Biochemist: The target is a STAS/SEC14 domain-containing protein from Flammeovirga: MKFNQIYKSDFQEIGYNESYQIIKSTWNTPINLSEKIYRQELNQYFDILKQTTPKNVLVDAVKAYYQILPETQEWMQKRSFEIHKEVNLKKMAWLVSSDLFSQMTFDQAIENLNEVVEFQLKYFDDLDDAQNWLK

The starting nanobody, numbered sequentially like the target, is: QVQLQESGGGLVQPGGSLRLSCAASGSTLEYYNVGWYRQPPGKQREWVATITPEGVTVYADSVKGRFAISRDNAKNTVYLQMNDLKPEDTAVYYCNANWFIWRSWGQGTQVTVSS

A model of the two together, with the target as the first chain:
Amino acid sequence: MKFNQIYKSDFQEIGYNESYQIIKSTWNTPINLSEKIYRQELNQYFDILKQTTPKNVLVDAVKAYYQILPETQEWMQKRSFEIHKEVNLKKMAWLVSSDLFSQMTFDQAIENLNEVVEFQLKYFDDLDDAQNWLK
Amino acid sequence: QVQLQESGGGLVQPGGSLRLSCAASGSTLEYYNVGWYRQPPGKQREWVATITPEGVTVYADSVKGRFAISRDNAKNTVYLQMNDLKPEDTAVYYCNANWFIWRSWGQGTQVTVSS
């Protein structure tokens, strides 16, 4: 699956596959990133979602090492909820490290929840599995 | 990050009722999926119920019709009303708040249903 790059910074790369209507956002953030820069990168992601109105999103978070502050997490959650609903998102795949993926697998309730909510959310530790699920 | 504290557990006879509370601090629960899980003695943790930000509820088959999950965003709290309790409901009950990769667990509250 091939993505045409539409945004790149030191901390995030965003590509679009128009045929499948998938936005792929790849994060590479150091632990010591500033709040201001993190919010700027999130706003870029949100602006691109509004411009492209994709069906599905793939977030590659394998190297997303910045730990956000509680107030930033709250801001991000509210904005994400509003924007994903606005663009009528259907599926969101999160690619995470195998260590983190193993910690998340006991949250099996997410799969049951995906049958009853507006969009589906699923975690992966394999890029091909994530892309196949989003097709 | 959100911090969670469960309360309301205890000892109850079969057929009895308990109401568990999951109170949050550090962040609002408004935009989280909040779930209840339980770990019976000697068994793995299992999912019980989830409530979405929109108020949609989903239950494990073993508790449908007996348990009710609800949220009160003004109090930043999620509840689990447990009715018609059975000995097999004996477990440590945990609440969990999750949104994408952000997850928090409480410390747990013991529920014991004794005949």

Structural biologist: Every structure and effect on binding here comes from computation, not experiment.

Biochemist: Does the binder variant Y32W, V56R, N98R outperform the starting design?

Structural biologist: Yes, it is predicted to outperform it by far. The start has no reliably modelled binding position, while this variant does. In CDR1, W32 lies against target Q73 and Q77. In CDR2, R56 hydrogen-bonds to the backbone of target V116, and in CDR3, R98 forms a salt bridge with target D107. A broader ring and long, charged donors plausibly anchor all three loops, though the credit cannot be divided. This becomes the reference, the design that further mutations build on.

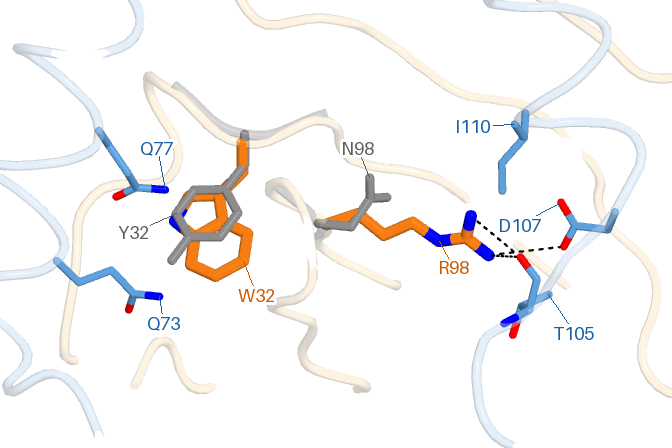
Binder mutations Y32W and N98R, with old side chains gray and new ones orange, near target Q73, Q77 and D107 in blue. Here and below, any dashes link polar atoms that lie close in one sampled model; the description keeps to bonds found in a majority of the models.

Biochemist: Tell me whether Y31I, T52S and F100Y leave binding better or worse than the reference.

Structural biologist: Worse, by prediction. The binder shifts, and I31 touches target Q73 and Q77 where Y31 covers Q77, K78 and F81. Binder Y100 keeps target W94 and L121 but loses F100's contact with M92 and its backbone hydrogen bond to Y123. The added hydroxyl may suit that greasy patch poorly. Binder S52 loses only a faint contact with target L113.

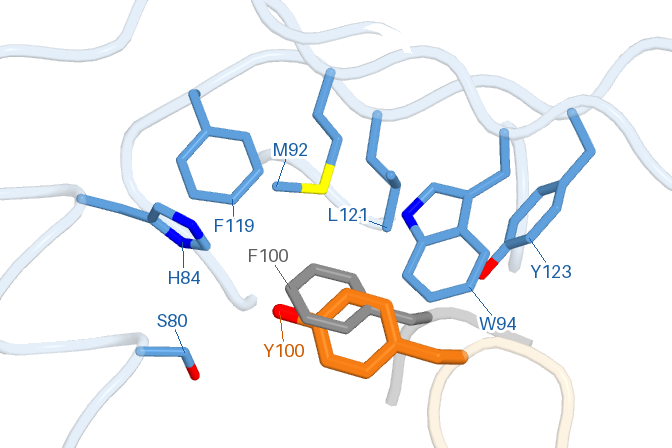
Binder mutation F100Y with target M92, W94, L121 and Y123.

Biochemist: Choose one label for S27T, P53T and Y59R: beneficial, detrimental or neutral.

Structural biologist: Detrimental, as modelled. The original residues only graze the target, as do T27 and T53, while R59 has no stable partner. Yet the binder moves: its W47 trades target A109 and N112 for I110, and its E54 leaves target F81. Contacts at the mutated positions don't explain the move.

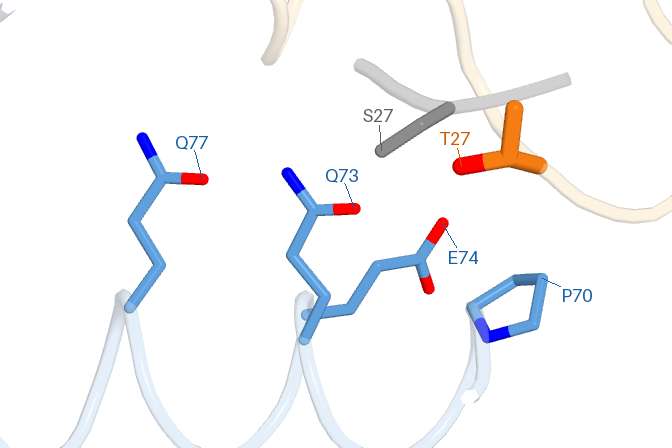
Binder mutation S27T with target P70, Q73, E74 and Q77.

Biochemist: If the Y31L, R103H variant were built, would it beat the reference?

Structural biologist: Probably not; it is predicted to fall far short, with no dependable placement on the target. In the reference, binder Y31 spans target Q77, K78 and F81, and binder R103 rests on target M104. Leucine lacks tyrosine's broad, flat face, which may matter on that helix, but either mutation could be responsible.

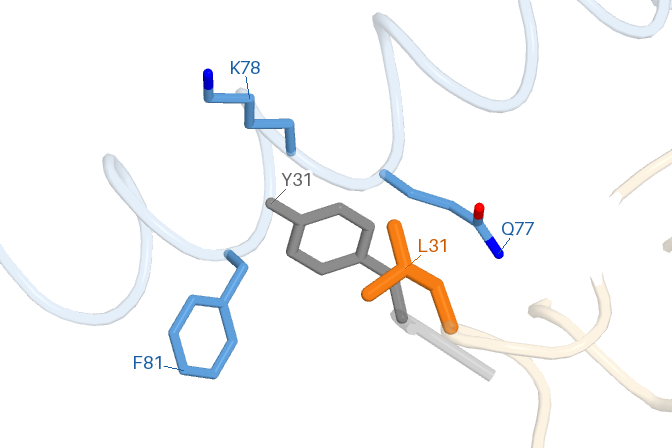
Binder mutation Y31L with target Q77, K78 and F81.

Biochemist: Does W32N with W102F outperform the reference?

Structural biologist: No, it underperforms badly in prediction, and no clear complex emerges. Binder W32 normally covers target Q73 and Q77, while binder W102 meets the hydrophobic target residues I68, M76 and W94. Shrinking both tryptophans probably removes too much packing surface.

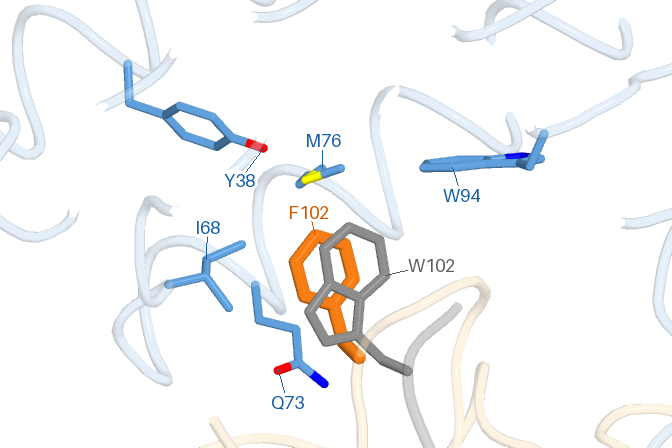
Binder mutation W102F with target I68, M76 and W94.

Biochemist: Is binding better or worse with Y31L, V58L and F100H?

Structural biologist: Far worse, as computed, and the binder's position becomes uncertain. Besides changing Y31, this alters binder V58, which sits against target N112, L113 and V116. It also puts a polar histidine where binder F100 meets target M92, W94 and L121, a likely mismatch. Each loop is disturbed, so no single cause stands out.

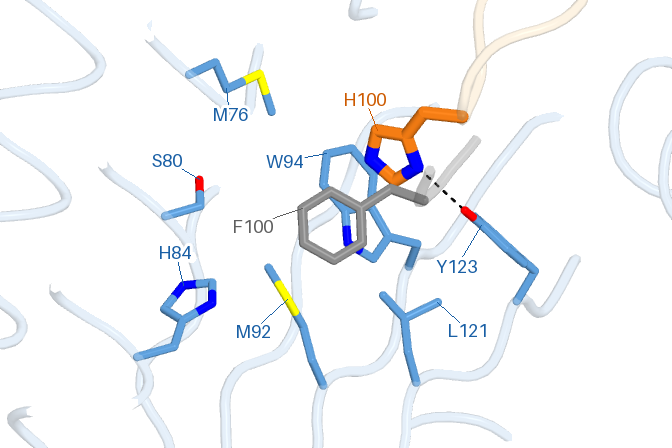
Binder mutation F100H with target M92, W94, L121 and Y123.

Biochemist: Are S27A, R56L and W102V beneficial, detrimental or neutral?

Structural biologist: Strongly detrimental in the model, which finds no convincing arrangement. Binder S27 is peripheral in the reference, but R56 hydrogen-bonds to the backbone of target V116, something a leucine side chain cannot do. Valine is also presumably too small to bridge target I68, M76 and W94 as binder W102 does.

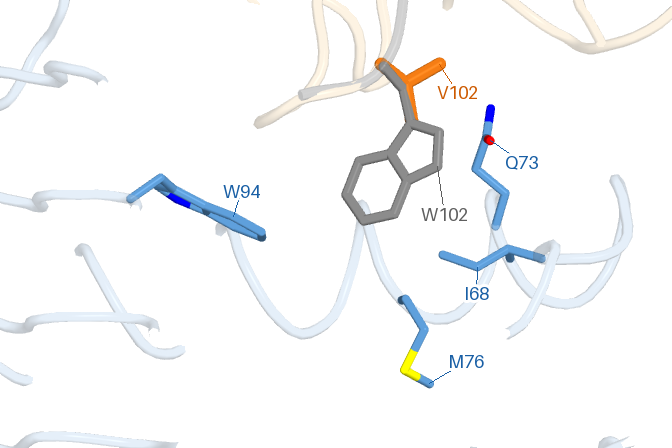
Binder mutation W102V with target I68, M76 and W94.

Biochemist: Would a variant with T50D, R98D and F100E beat the reference?

Structural biologist: Probably not; expected binding is far poorer, with no settled docking position. Binder R98 pairs with target D107, so aspartate would turn attraction into repulsion. Binder T50 touches target L113, and binder F100 occupies a hydrophobic patch. Acids at those sites would probably give up water for little in return.

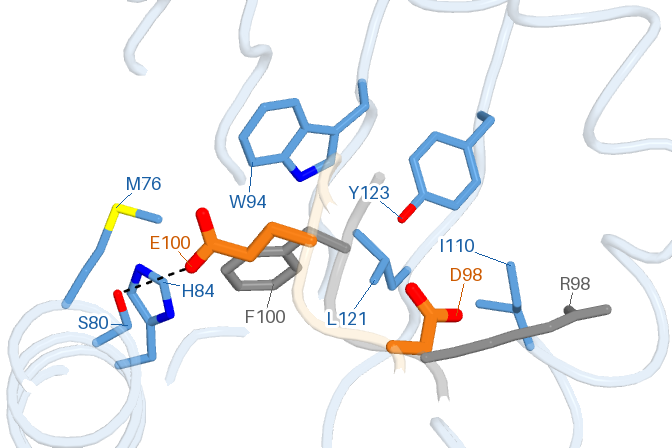
Binder mutations F100E and R98D with target W94, I110, L121 and Y123.

Biochemist: Does the Y31T, T52K variant outperform the reference?

Structural biologist: No, it is predicted to underperform. Both new residues make hydrogen bonds, T31 to target Q73 and K52 to the backbone of target N112. But Y31's packing disappears and the binder shifts, separating its W32 from target Q77 and its T28 from target E74. The new bonds and some fresh packing elsewhere apparently don't repay those losses.

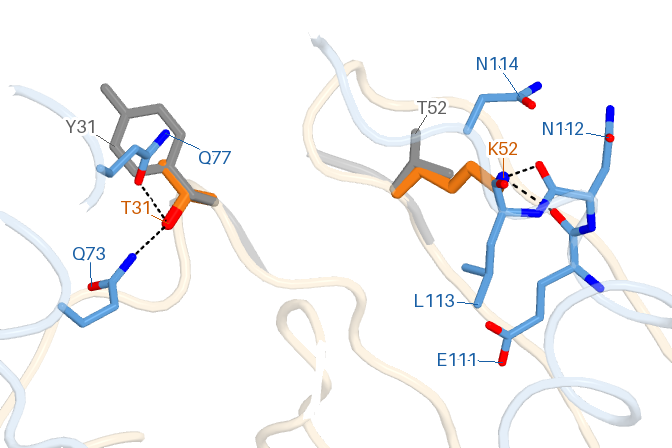
Binder mutations Y31T and T52K with target Q73, Q77 and N112, the old binder laid onto the new pose.

Biochemist: Tell me whether Y31L with W99Y makes binding better or worse.

Structural biologist: Much worse, according to the prediction, which cannot place the binder reliably. In the reference, binder W99 presses on target Q73, M76 and Q77, along the helix that binder Y31 also touches. Smaller side chains at both positions may leave too little of that helix covered.

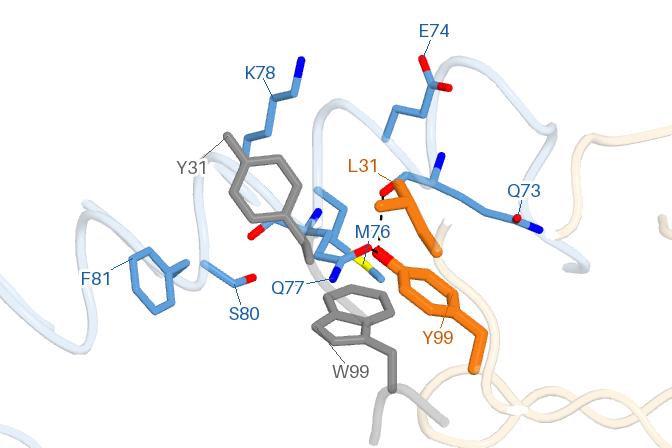
Binder mutations W99Y and Y31L with target Q73, M76, Q77 and F81.

Biochemist: Which label fits V58I, F100W and R103G: beneficial, detrimental or neutral?

Structural biologist: Detrimental, by a wide computed margin, and without a trustworthy complex to inspect. Tryptophan may crowd binder F100's site beside target W94 and L121. Glycine removes the side chain resting on target M104 and could loosen CDR3, while isoleucine adds bulk near target L113.

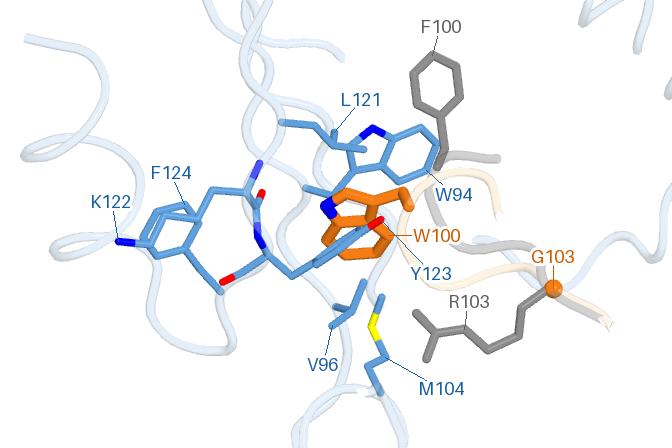
Binder mutations F100W and R103G with target W94, M104 and L121, the variant laid onto the reference pose.

Biochemist: Assuming S27A, Y59R, R103K were built, would it beat the reference?

Structural biologist: Probably not; it is predicted to fall far behind, losing any definite binding position. Binder S27 and Y59 only brush the target in the reference, whereas R103 lies against target M104. Lysine preserves that residue's charge, so the changes look mild, and the contacts don't explain so large a loss.

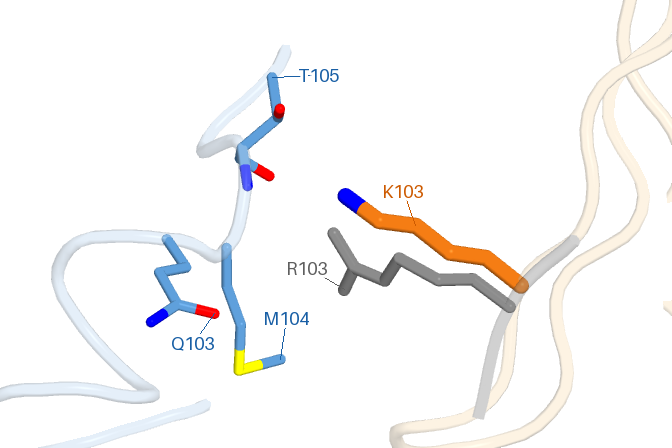
Binder mutation R103K with target Q103, M104 and T105.

Biochemist: Does S27D with W102Y outperform the reference?

Structural biologist: No, modelled binding is far weaker and the placement unresolved. Aspartate adds a negative charge near target E74, and tyrosine offers target I68, M76 and W94 a smaller ring bearing a hydroxyl. With the phenylalanine and valine variants, this suggests binder position 102 prefers tryptophan, though none changes it alone.

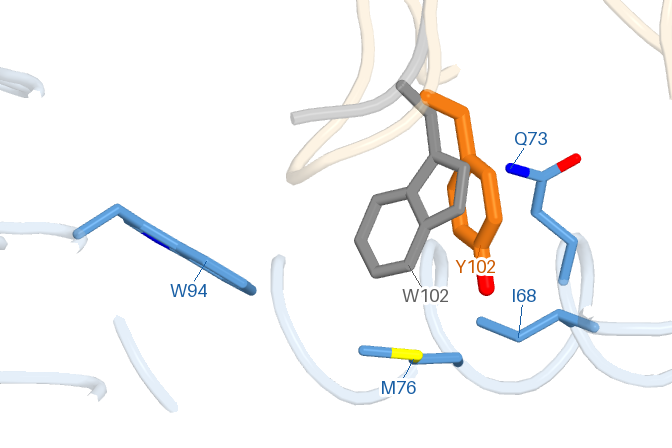
Binder mutation W102Y with target I68, M76 and W94, the variant laid onto the reference pose.

Biochemist: Do T52L and V58L leave binding better or worse?

Structural biologist: Far worse in prediction, with no well-defined complex. In the reference, binder T52 skims target L113, and binder V58 fits against target N112, L113 and V116. Two larger side chains may crowd that helix, even though their hydrophobic chemistry seems appropriate.

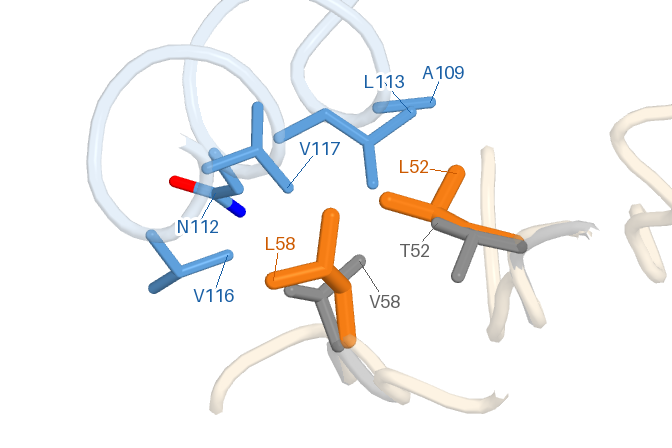
Binder mutations V58L and T52L with target N112, L113 and V116, the variant laid onto the reference pose.

Biochemist: Pick a label for Y31N with V58L: beneficial, detrimental or neutral.

Structural biologist: Severely detrimental, as computed, and again the docking is uncertain. Small, polar asparagine is unlikely to replace binder Y31's ring against target Q77, K78 and F81. Leucine reaches farther than valine and branches differently, perhaps spoiling the fit at target L113.

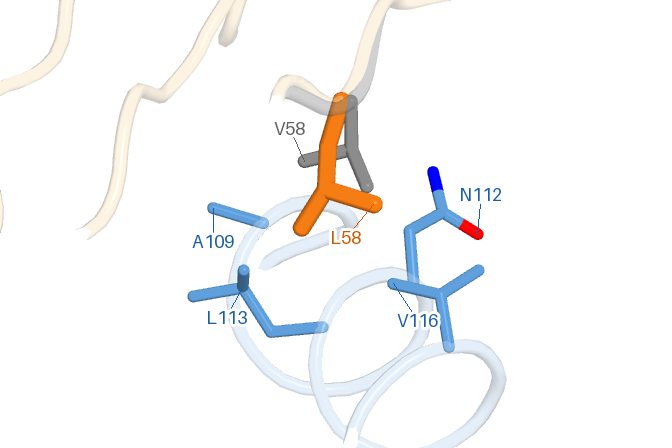
Binder mutation V58L with target N112, L113 and V116, the variant laid onto the reference pose.

Biochemist: If F100L, R103L were built, would it beat the reference?

Structural biologist: Most likely, yes; predicted binding improves. Binder L100 gives up target M92 but keeps W94, L121 and the backbone hydrogen bond to Y123, so an aromatic ring appears unnecessary. Binder L103 rests on target M104 as arginine does, and a nonpolar side chain may suit methionine better. Elsewhere, binder R56 gains packing on target V117 and binder R98 on target M104, while binder V58 and W102 lose target V116 and W94, respectively. Either leucine could drive the gain, and both join the reference.

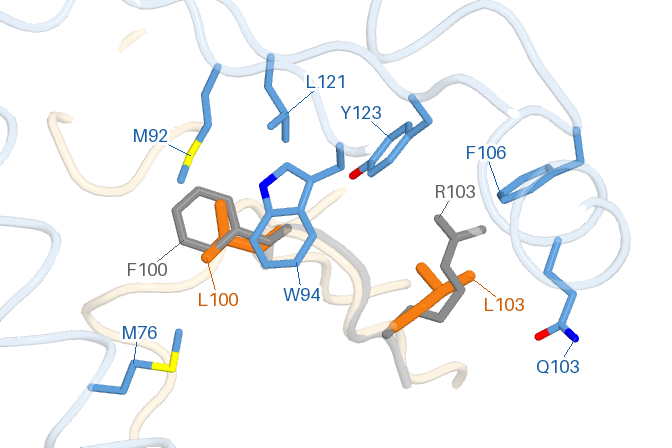
Binder mutations F100L and R103L with target M92, W94, L121 and Y123.

Biochemist: Does T52S with Y59F outperform that reference?

Structural biologist: Yes, it is predicted to outperform it. Binder T52 now sits against target L113, and S52 keeps that contact. Neither Y59 nor F59 steadily touches the target. Binder N33 gains target L113, and binder V58 regains target V116. The effect may be an indirect settling of the loops, since the mutated residues' own contacts don't explain it. T52S also appears in an earlier, poorer variant, so its company seems to matter. Both mutations are kept.

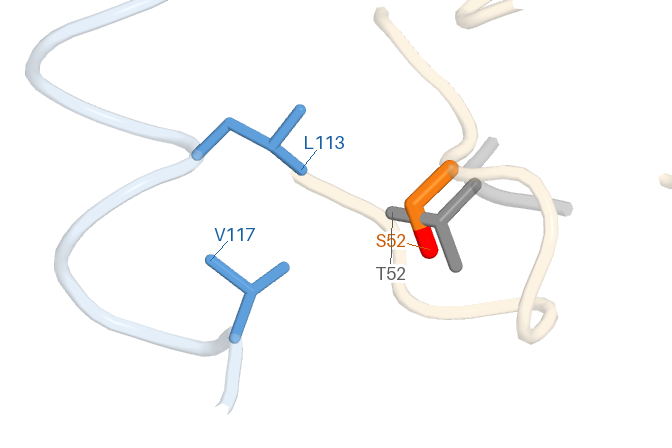
Binder mutation T52S with target L113 and V117.

Biochemist: Which design is best overall?

Structural biologist: The one carrying Y32W, T52S, V56R, Y59F, N98R, F100L and R103L. It has a confidently modelled interface and is predicted to bind far better than the start: QVQLQESGGGLVQPGGSLRLSCAASGSTLEYWNVGWYRQPPGKQREWVATISPEGRTVFADSVKGRFAISRDNAKNTVYLQMNDLKPEDTAVYYCNARWLIWLSWGQGTQVTVSS

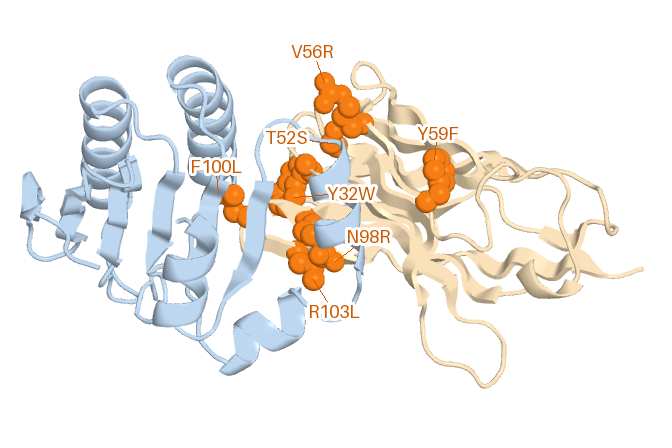
The whole final complex, with the target pale blue, the binder pale orange and side chains that differ from the start as orange spheres.

Biochemist: What does this target want from a binder?

Structural biologist: The predictions favor large aromatics along the target helix from Q73 to F81, supplied by binder Y31, W32, W99 and W102. They favor nonpolar side chains nearby in CDR3, with L100 and I101 against target W94 and L103 against target M104. Polar anchors complete the fit: binder R98 pairs with target D107, binder R56 reaches the backbone of target V116, and binder L100 makes a backbone hydrogen bond to target Y123. Compact binder residues, S52 and V58, suit target L113. The framework contributes too, with Y37 and W105 on target F106 and W47 on target A109 and N112.

The predictions disfavor shrinking those loop aromatics, enlarging binder 52 or 58, reversing the charge at 98, and placing a polar or bulkier residue at 100. Because the mutations always come in groups, each preference remains an inference.